Scientist: Which surface of precorrin-8X methylmutase from Mycobacterium bovis does this 63-residue minibinder cover?

Target: MLDYLRDAAEIYRRSFAVIRAEADLARFPADVARVVVRLIHTCGQVDVAEHVAYTDDVVARAGAALAAGAPVLCDSSMVAAGITTSRLPADNQIVSLVADPRATELAARRQTTRSAAGVELCAERLPGAVLAIGNAPTALFRLLELVDEGAPPPAAVLGGPVGFVGSAQAKEELIERPRGMSYLVVRGRRGGSAMAAAAVNAIASDRE

Starting binder: SSPFEQAKRMVQSPDFDPDEFRRFFRENYSYFESLGETIEDEDMPVLRKIYKLFFKYGHNFNF

The predicted pose of the binder on its target:
Amino acid sequence: MLDYLRDAAEIYRRSFAVIRAEADLARFPADVARVVVRLIHTCGQVDVAEHVAYTDDVVARAGAALAAGAPVLCDSSMVAAGITTSRLPADNQIVSLVADPRATELAARRQTTRSAAGVELCAERLPGAVLAIGNAPTALFRLLELVDEGAPPPAAVLGGPVGFVGSAQAKEELIERPRGMSYLVVRGRRGGSAMAAAAVNAIASDRE
Amino acid sequence: SSPFEQAKRMVQSPDFDPDEFRRFFRENYSYFESLGETIEDEDMPVLRKIYKLFFKYGHNFNF
Repeated sequence: MLDYLRDAAEIYRRSFAVIRAEADLARFPADVARVVVRLIHTCGQVDVAEHVAYTDDVVARAGAALAAGAPVLCDSSMVAAGITTSRLPADNQIVSLVADPRATELAARRQTTRSAAGVELCAERLPGAVLAIGNAPTALFRLLELVDEGAPPPAAVLGGPVGFVGSAQAKEELIERPRGMSYLVVRGRRGGSAMAAAAVNAIASDRE
Repeated sequence: SSPFEQAKRMVQSPDFDPDEFRRFFRENYSYFESLGETIEDEDMPVLRKIYKLFFKYGHNFNF
């Protein structure tokens, strides 16, 4: 007979206790630490805490935006799918930018990715929105270009794109020149849709 | 057949097995995460359903 935990709620509580014991969370304010715990739980890598970059106000600004009914704009359908709708405080719309039926044609015209095109197509919805970027560095770069061109920025940028090409560079550009935006991102090549969704879920409700 | 077509068959099967599906998705995680950039527009709704089921059944995954 194998001896293991069978209760889902107890497994969940024990996972967070292990994370809090092993990860260096003392470097974060309590609200940011709550987000980081959920990031670690999602990816299984406690050292991700060493690579989180954030503005001190990100949880407050993103939380207030969600409480006010802001949409969550997601660069990919996987991010959108990972958001737990029951945690959202105002029945907030969850939008997959890459799924816009116009994105494929615009991407061809711009000679860019569908994710970047999706960000361009939603430019009028950016003000006050929560932008969750988990897949595409080009989505983040396109956001930065639009803001530089005069688009009003979102209330917050969460998660950060993943991969070897452009991911670290796009996140460093945001960190070095935030353009007035609040953010929480994982530096380097790490990121991804599950972590972006986890950041939204952590901020949407302070319950674990 | 592609991992997308296999996942589509799994989620449409009356014998759907959440543990088998979760393992399959995890084994092909990079493929599925990037798929939204390359999937045909007509297949996007099915892909969104596949992602929803992964998050529904995958709460204890590590990657």

Colleague: It covers a hydrophobic patch around target Met78 and Ala81, and a polar area including Arg114, Ser115 and Ser193. All structures and binding effects here are computed predictions, not laboratory measurements. Each mutant is compared with the parent, the best design so far. Swaps are always in the binder, and carry forward only when a mutant becomes the parent.

Scientist: What about Glu37 to Tyr with Phe63 to Leu?

Colleague: Glu37 hydrogen-bonds to target Arg114 and Ser115, while Phe63 grazes target Thr42 and Cys43. Predicted binding is reduced. Tyr37 packs around target Asp75 and Asn135, and Leu63 has no stable partner. The binder shifts and loses its salt bridge to target Arg114, perhaps to accommodate the ring.

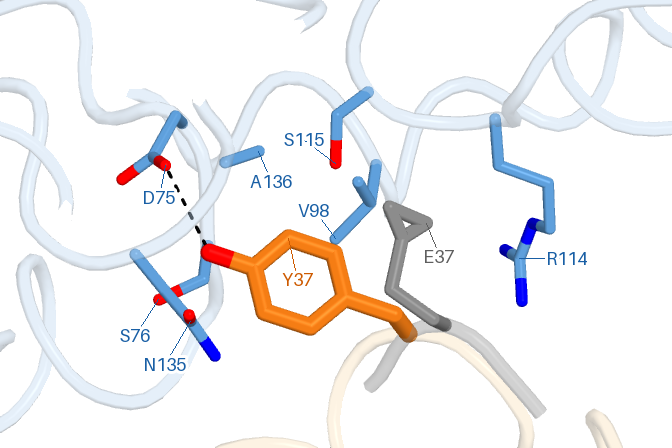
Glu37 to Tyr near target Asp75, Arg114 and Ser115, with the old side chain gray, the new orange and target residues blue. These views use one predicted model apiece and draw its polar contacts as dashes; the text counts only contacts that most of the models share.

Scientist: And Asp15 to Asn, Lys52 to Thr and His59 to Phe?

Colleague: Asp15 has no lasting contact, Lys52 rests on target Ala81, and His59 brushes target His41. The modelled interaction gets weaker. Asn15 stays free, Phe59 skims target Ile11, and Thr52 hardly reaches Ala81, so its shorter side chain may contribute.

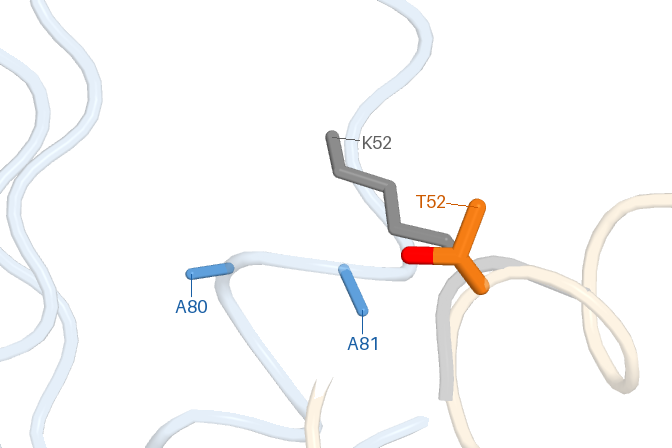
Lys52 to Thr beside target Ala80 and Ala81.

Scientist: How about Tyr29 to Gln, Ile39 to Lys and Met44 to Leu?

Colleague: Tyr29 lies against target Met78, Ile39's backbone bonds to target Arg114, and Met44 meets target Ala99. Predicted binding is reduced, with no reliable placement of the binder. Losing an aromatic ring or putting a positive charge near arginine could be responsible.

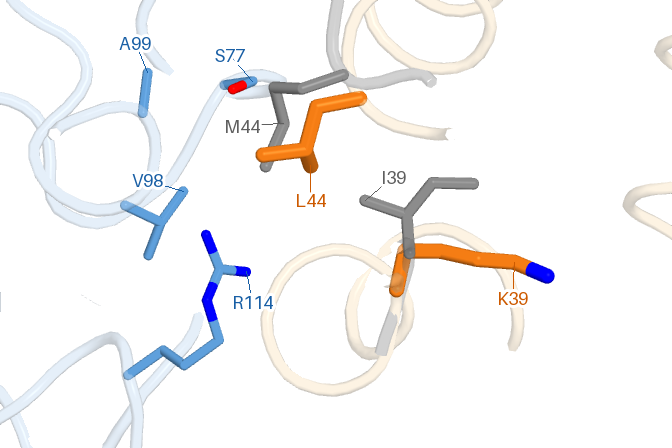
Met44 to Leu and Ile39 to Lys near target Ala99 and Arg114.

Scientist: What do Phe55 to Leu and Phe63 to Ile do?

Colleague: Phe55 covers target Met78, Ala81, Gly82 and Ala194, whereas Phe63 makes only glancing contact. The modelled interaction weakens and the pose becomes uncertain. Leucine may be too small to cover that patch.

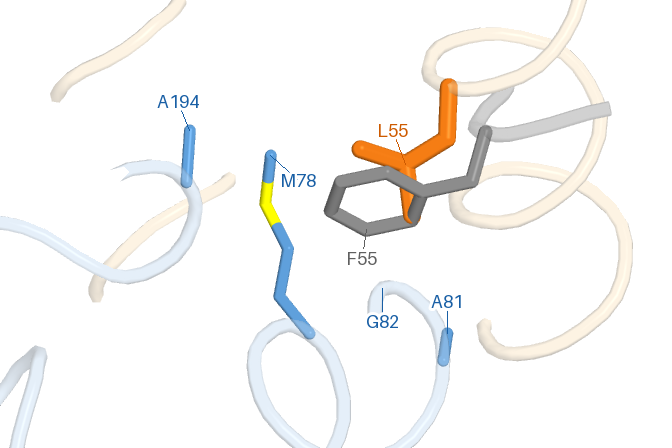
Phe55 to Leu among target Met78, Ala81, Gly82 and Ala194.

Scientist: Suppose we take Glu37 to His, Asn62 to Gln and Phe63 to Met?

Colleague: Glu37 bonds to target Arg114 and Ser115, and the two tail residues hover near target Cys43. Predicted binding is essentially unchanged. His37 bonds to both partners and adds target Asp75 and Asn135, while Gln62 reaches target Gln45 and Met63 target Met195. These gains may offset the lost salt bridge to Arg114.

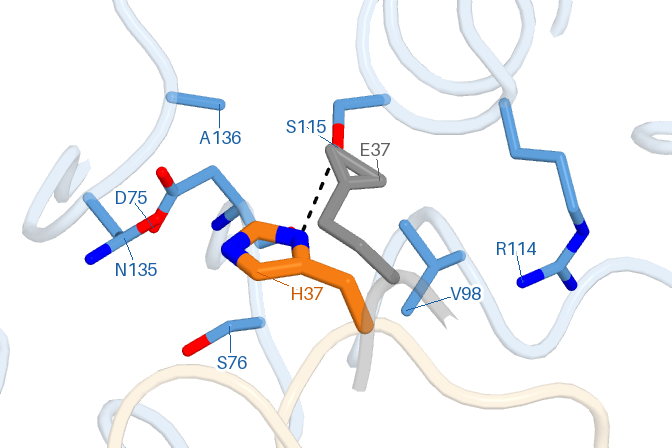
Glu37 to His near target Asp75, Ser115 and Asn135.

Scientist: What about Ser34 to Lys, Leu35 to Ala and Asn62 to Phe?

Colleague: Ser34 grazes target Asn135, Leu35 has no stable partner, and Asn62 skims target Cys43 and Gly44. The modelled interaction gets much stronger, making this the parent. Lys34 hydrogen-bonds to Asn135's backbone, but Ala35 and Phe62 make no lasting contact. The contacts hardly explain so large a gain.

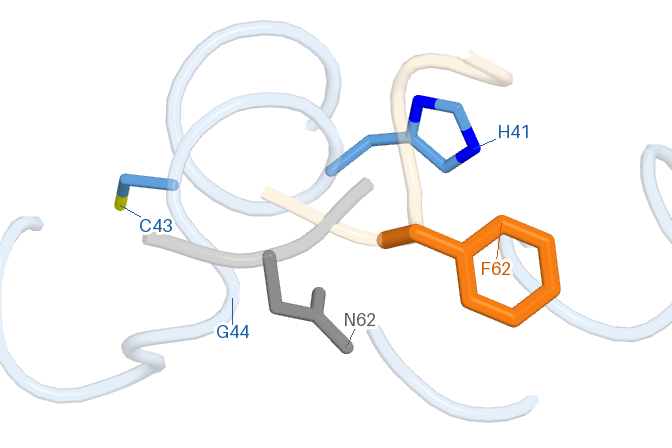
Asn62 to Phe near target His41, Cys43 and Gly44.

Scientist: And Ile39 to Val with Phe61 to Tyr?

Colleague: Ile39's backbone bonds to target Arg114, and Phe61 lies on target Ile11 and His41. Predicted binding stays about level. Val39 keeps its bond, plausibly because it resembles isoleucine, and Tyr61 remains on His41.

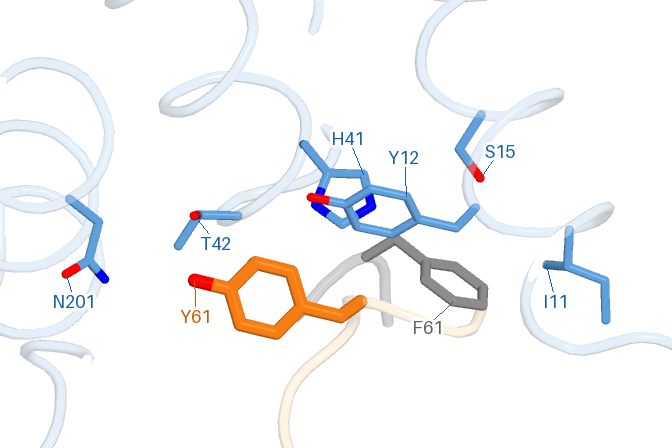
Phe61 to Tyr near target Ile11 and His41.

Scientist: What comes of Glu33 to Arg, Asn60 to Pro and Phe61 to Glu?

Colleague: Glu33 hydrogen-bonds to target Ser193 and Asn135. Asn60 brushes target His41, where Phe61 packs. Predicted binding is sharply reduced. In a shifted pose, Arg33 holds Asn135 but loses Ser193, Pro60 settles on His41, and Glu61 leaves it. Arginine probably cannot replace glutamate as a hydrogen-bond acceptor, though the tail swaps may also matter.

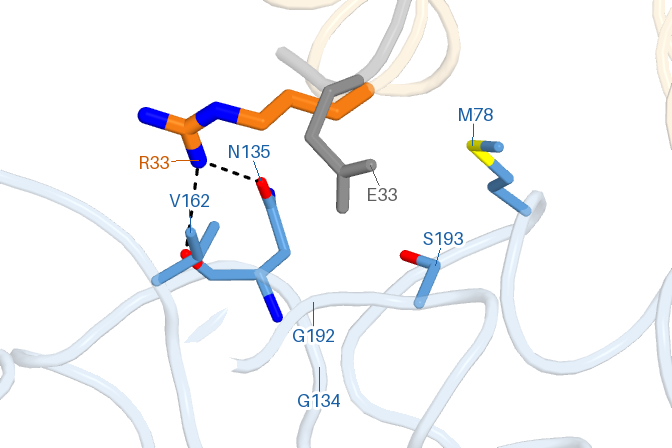
Glu33 to Arg near target Asn135, Val162 and Ser193.

Scientist: How about Phe32 to Leu with Phe61 to Tyr?

Colleague: Phe32 just reaches target Met78, and Phe61 rests on target Ile11 and His41. The modelled interaction gets far weaker, with no dependable pose. Since Tyr61 is tolerated alongside Val39, suspicion falls on Leu32. Phe32 may support the binder's own fold.

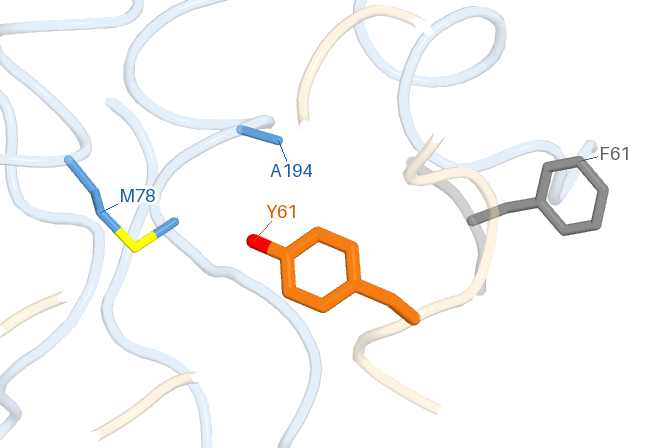
Phe61 to Tyr, with the old binder laid onto the new pose and target Met78 and Ala194 drawn.

Scientist: What about Gly36 to Asp and His59 to Asn?

Colleague: Gly36 bonds through its backbone to target Arg114, and His59 has no regular partner. Predicted binding is slightly improved, and this becomes the parent. Asp36 keeps that bond, packs against target Ser76, Ser77 and Val98, and hydrogen-bonds to Ser77's backbone. Asn59 stays free, so aspartate filling vacant space is the likelier cause.

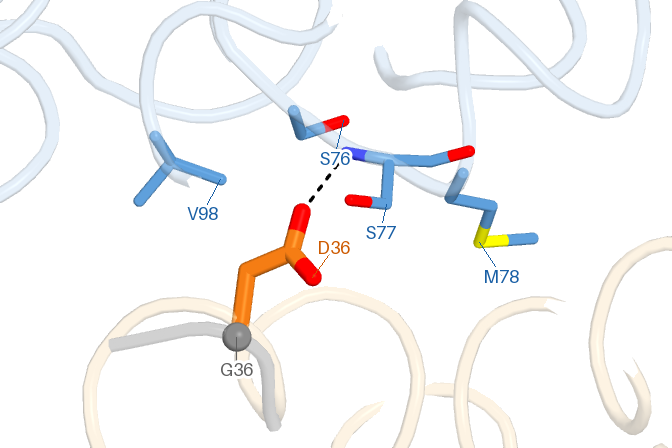
Gly36 to Asp beside target Ser76, Ser77 and Val98.

Scientist: And Lys34 to Ser, Phe61 to Glu and Phe62 to Leu?

Colleague: Lys34 now only grazes target Asn135 and Val162, Phe61 covers target His41 and Gly44, and Phe62 is unengaged. The modelled interaction holds about steady. Ser34 still brushes Asn135, and Leu62 takes over the packing Glu61 abandons. Lys34 therefore seems dispensable here.

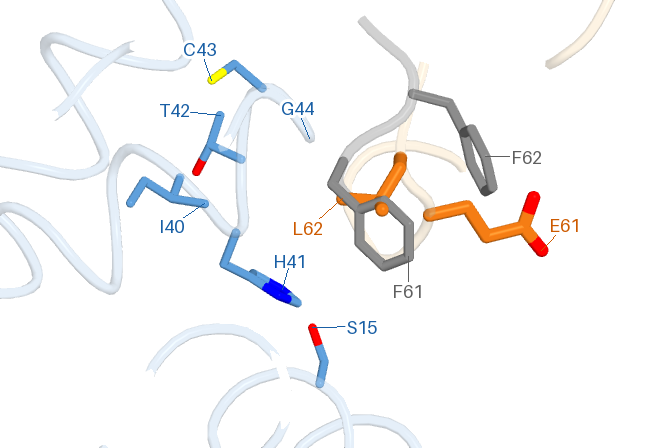
Phe62 to Leu and Phe61 to Glu near target His41 and Gly44.

Scientist: What happens with Lys34 to Ala and Asp36 to Glu?

Colleague: Lys34 skims target Asn135, while Asp36 fits against target Ser76, Ser77 and Val98. Predicted binding is reduced. Both replacements keep those contacts, but binder Asp41 loses target Thr104 and binder Phe54 loses target Met78. The longer glutamate may nudge the interface out of register.

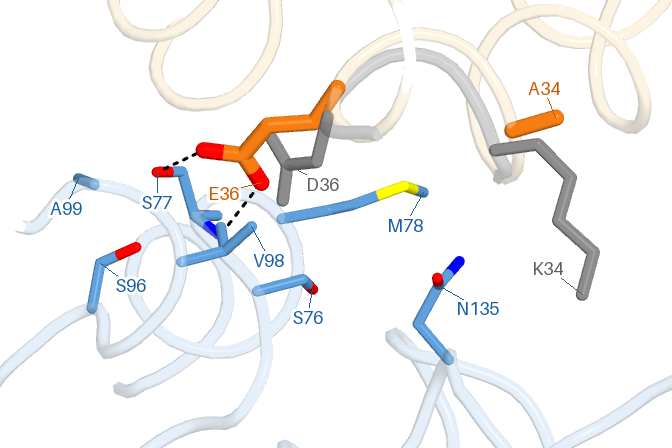
Asp36 to Glu and Lys34 to Ala near target Ser77, Val98 and Asn135.

Scientist: How about Asp36 to Thr, Arg48 to Trp and Tyr51 to Met?

Colleague: Asp36 bonds to target Ser77, Arg48 grazes target Ala80 and Ser96, and Tyr51 covers target Ser77 and Met78. The modelled interaction becomes much weaker, leaving the binder's position unclear. Disrupted packing around Ser77 is plausible, but no single swap can be blamed.

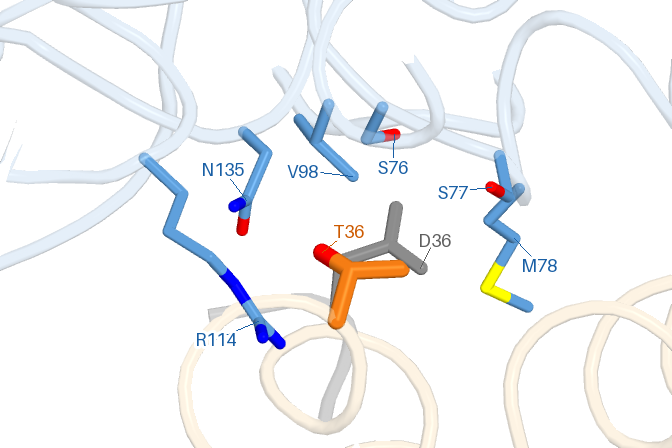
Asp36 to Thr near target Ser76, Ser77 and Val98.

Scientist: And Arg48 to Glu with Lys49 to Glu?

Colleague: Arg48 lightly touches target Ala80 and Ser96, and Lys49 has no stable contact. Predicted binding is improved, so both swaps enter the parent. Glu48 packs against and hydrogen-bonds to target Ser77, Glu49 stays free, and binder Met44 regains target Ala99. An acceptor probably suits that serine, although the overall charge change could also help.

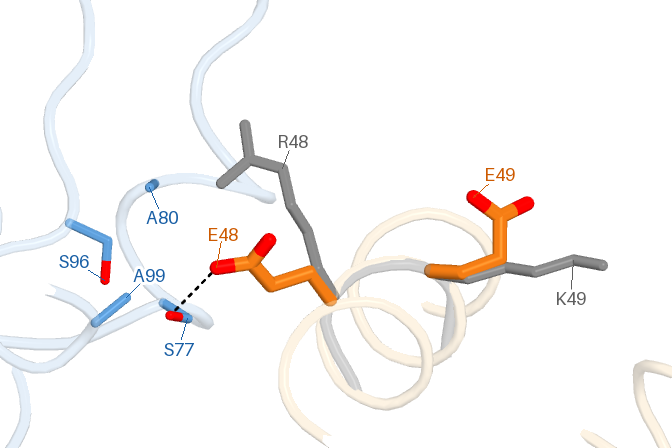
Arg48 to Glu and Lys49 to Glu near target Ser77, Ala80 and Ser96.

Scientist: What do Ile39 to Tyr and Asn60 to Gln do?

Colleague: Ile39 has its backbone bond to target Arg114, and Asn60 brushes target His41. Predicted binding is greatly reduced. Gln60 sits much as before, but Tyr39 loses the bond and binder Glu37 loses part of its hold on Arg114. The bulky ring probably distorts this loop.

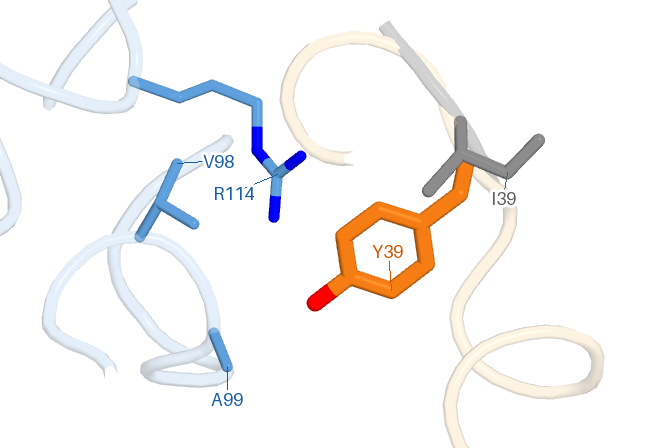
Ile39 to Tyr near target Val98, Ala99 and Arg114.

Scientist: Suppose we take Met44 to Leu and Asn59 to Tyr?

Colleague: Met44 rests on target Ala99, and Asn59 is unengaged. The modelled interaction is about the same. Leu44 keeps Ala99 and Tyr59 reaches target Tyr12, perhaps balancing binder Glu48's lost bond to target Ser77.

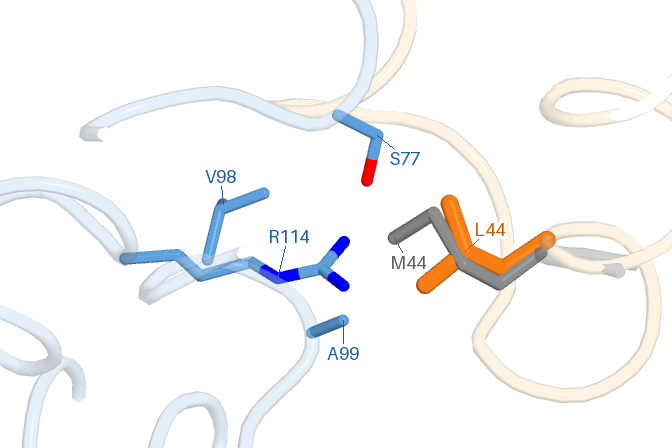
Met44 to Leu near target Ser77 and Ala99.

Scientist: And Met44 to Ser with Tyr51 to Ser?

Colleague: Met44 touches target Ala99, and Tyr51 spans target Ser77 and Met78. The modelled interaction gets far weaker. Ser44 keeps Ala99 and adds hydrogen bonds to target Ser77 and Arg114, while Ser51 retains only Met78. The new bonds apparently cannot replace the larger side chains' buried surface.

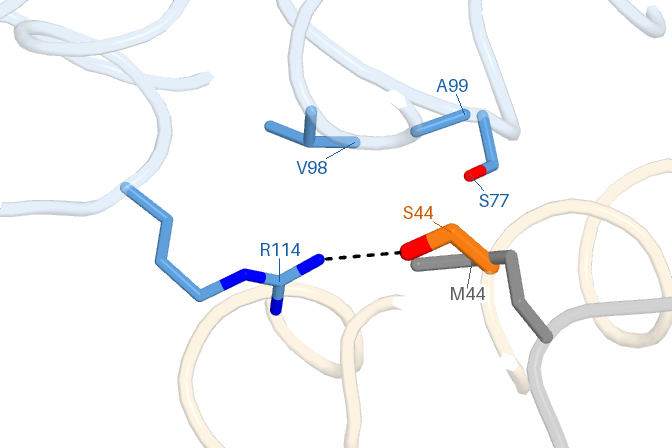
Met44 to Ser near target Ser77, Ala99 and Arg114.

Scientist: What about Asn59 to Tyr with Phe62 to Leu?

Colleague: Asn59 is free, and Phe62 now lies on target Cys43 and Gly44. Predicted binding hardly moves. Tyr59 bonds to target Tyr12 while Leu62 makes only light contact, possibly an even trade.

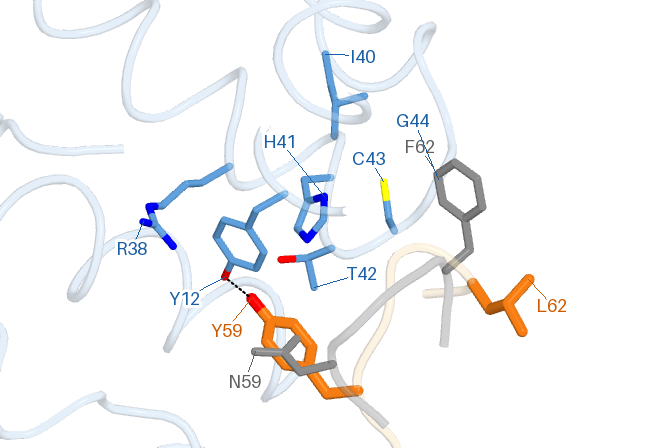
Phe62 to Leu and Asn59 to Tyr near target Tyr12, Thr42 and Cys43.

Scientist: And Phe61 to Tyr with Phe62 to Leu?

Colleague: Phe61 meets target Ile11, and Phe62 covers target Cys43 and Gly44. Predicted binding is practically unchanged. Tyr61 takes over Cys43 and Gly44 as Leu62 drifts toward target Ser15, suggesting an adaptable tail.

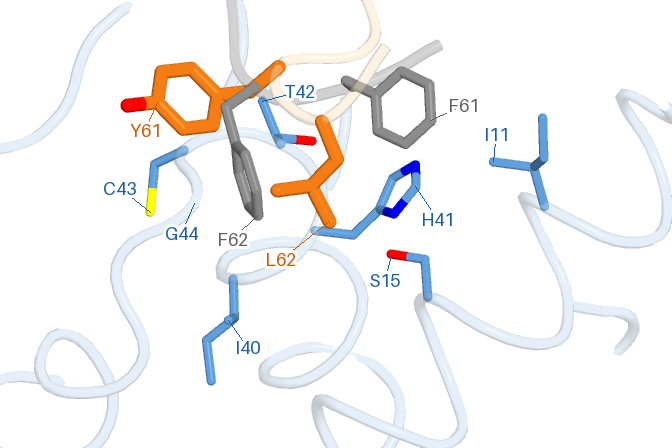
Phe61 to Tyr and Phe62 to Leu near target Ile11, Ser15, Cys43 and Gly44.

Scientist: Which design is best overall?

Colleague: The one carrying Ser34 to Lys, Leu35 to Ala, Gly36 to Asp, Arg48 to Glu, Lys49 to Glu, His59 to Asn and Asn62 to Phe. Its predicted binding is greatly improved over the start, and its interface is modelled with confidence.

Final binder: SSPFEQAKRMVQSPDFDPDEFRRFFRENYSYFEKADETIEDEDMPVLEEIYKLFFKYGNNFFF

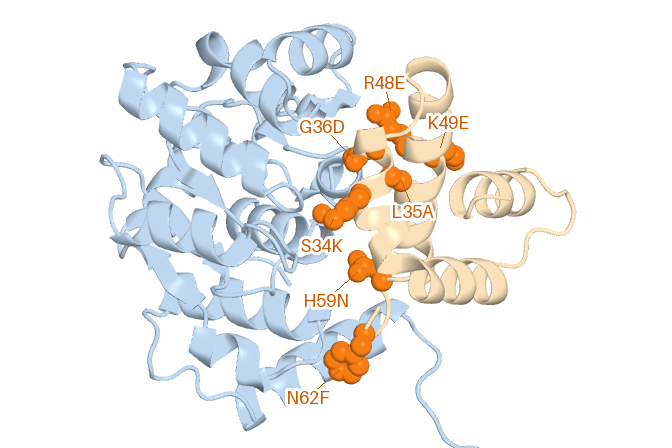
The final complex, with the target pale blue, the binder pale orange and side chains that differ from the start as orange spheres.

Scientist: So what does this target want from a binder?

Colleague: The predictions favor acidic hydrogen-bond acceptors along the polar area. Binder Glu33 pairs with target Ser193, binder Asp36 and Glu48 with target Ser77, binder Glu37 with target Ser115, and binder Asp41 with target Arg114. They also favor aromatic cover over target Met78 from binder Phe25, Tyr29, Tyr51, Phe54 and Phe55, with Phe32 nearby. Isoleucine or valine suits binder position 39, methionine or leucine suits 44, and the tail accepts several arrangements.

Because the swaps come in groups, individual blame is tentative. Still, the predictions argue against shrinking the aromatics around target Met78, and against giving the binder arginine at 33, glutamate or threonine at 36, tyrosine at 37 or 39, or serines at 44 and 51.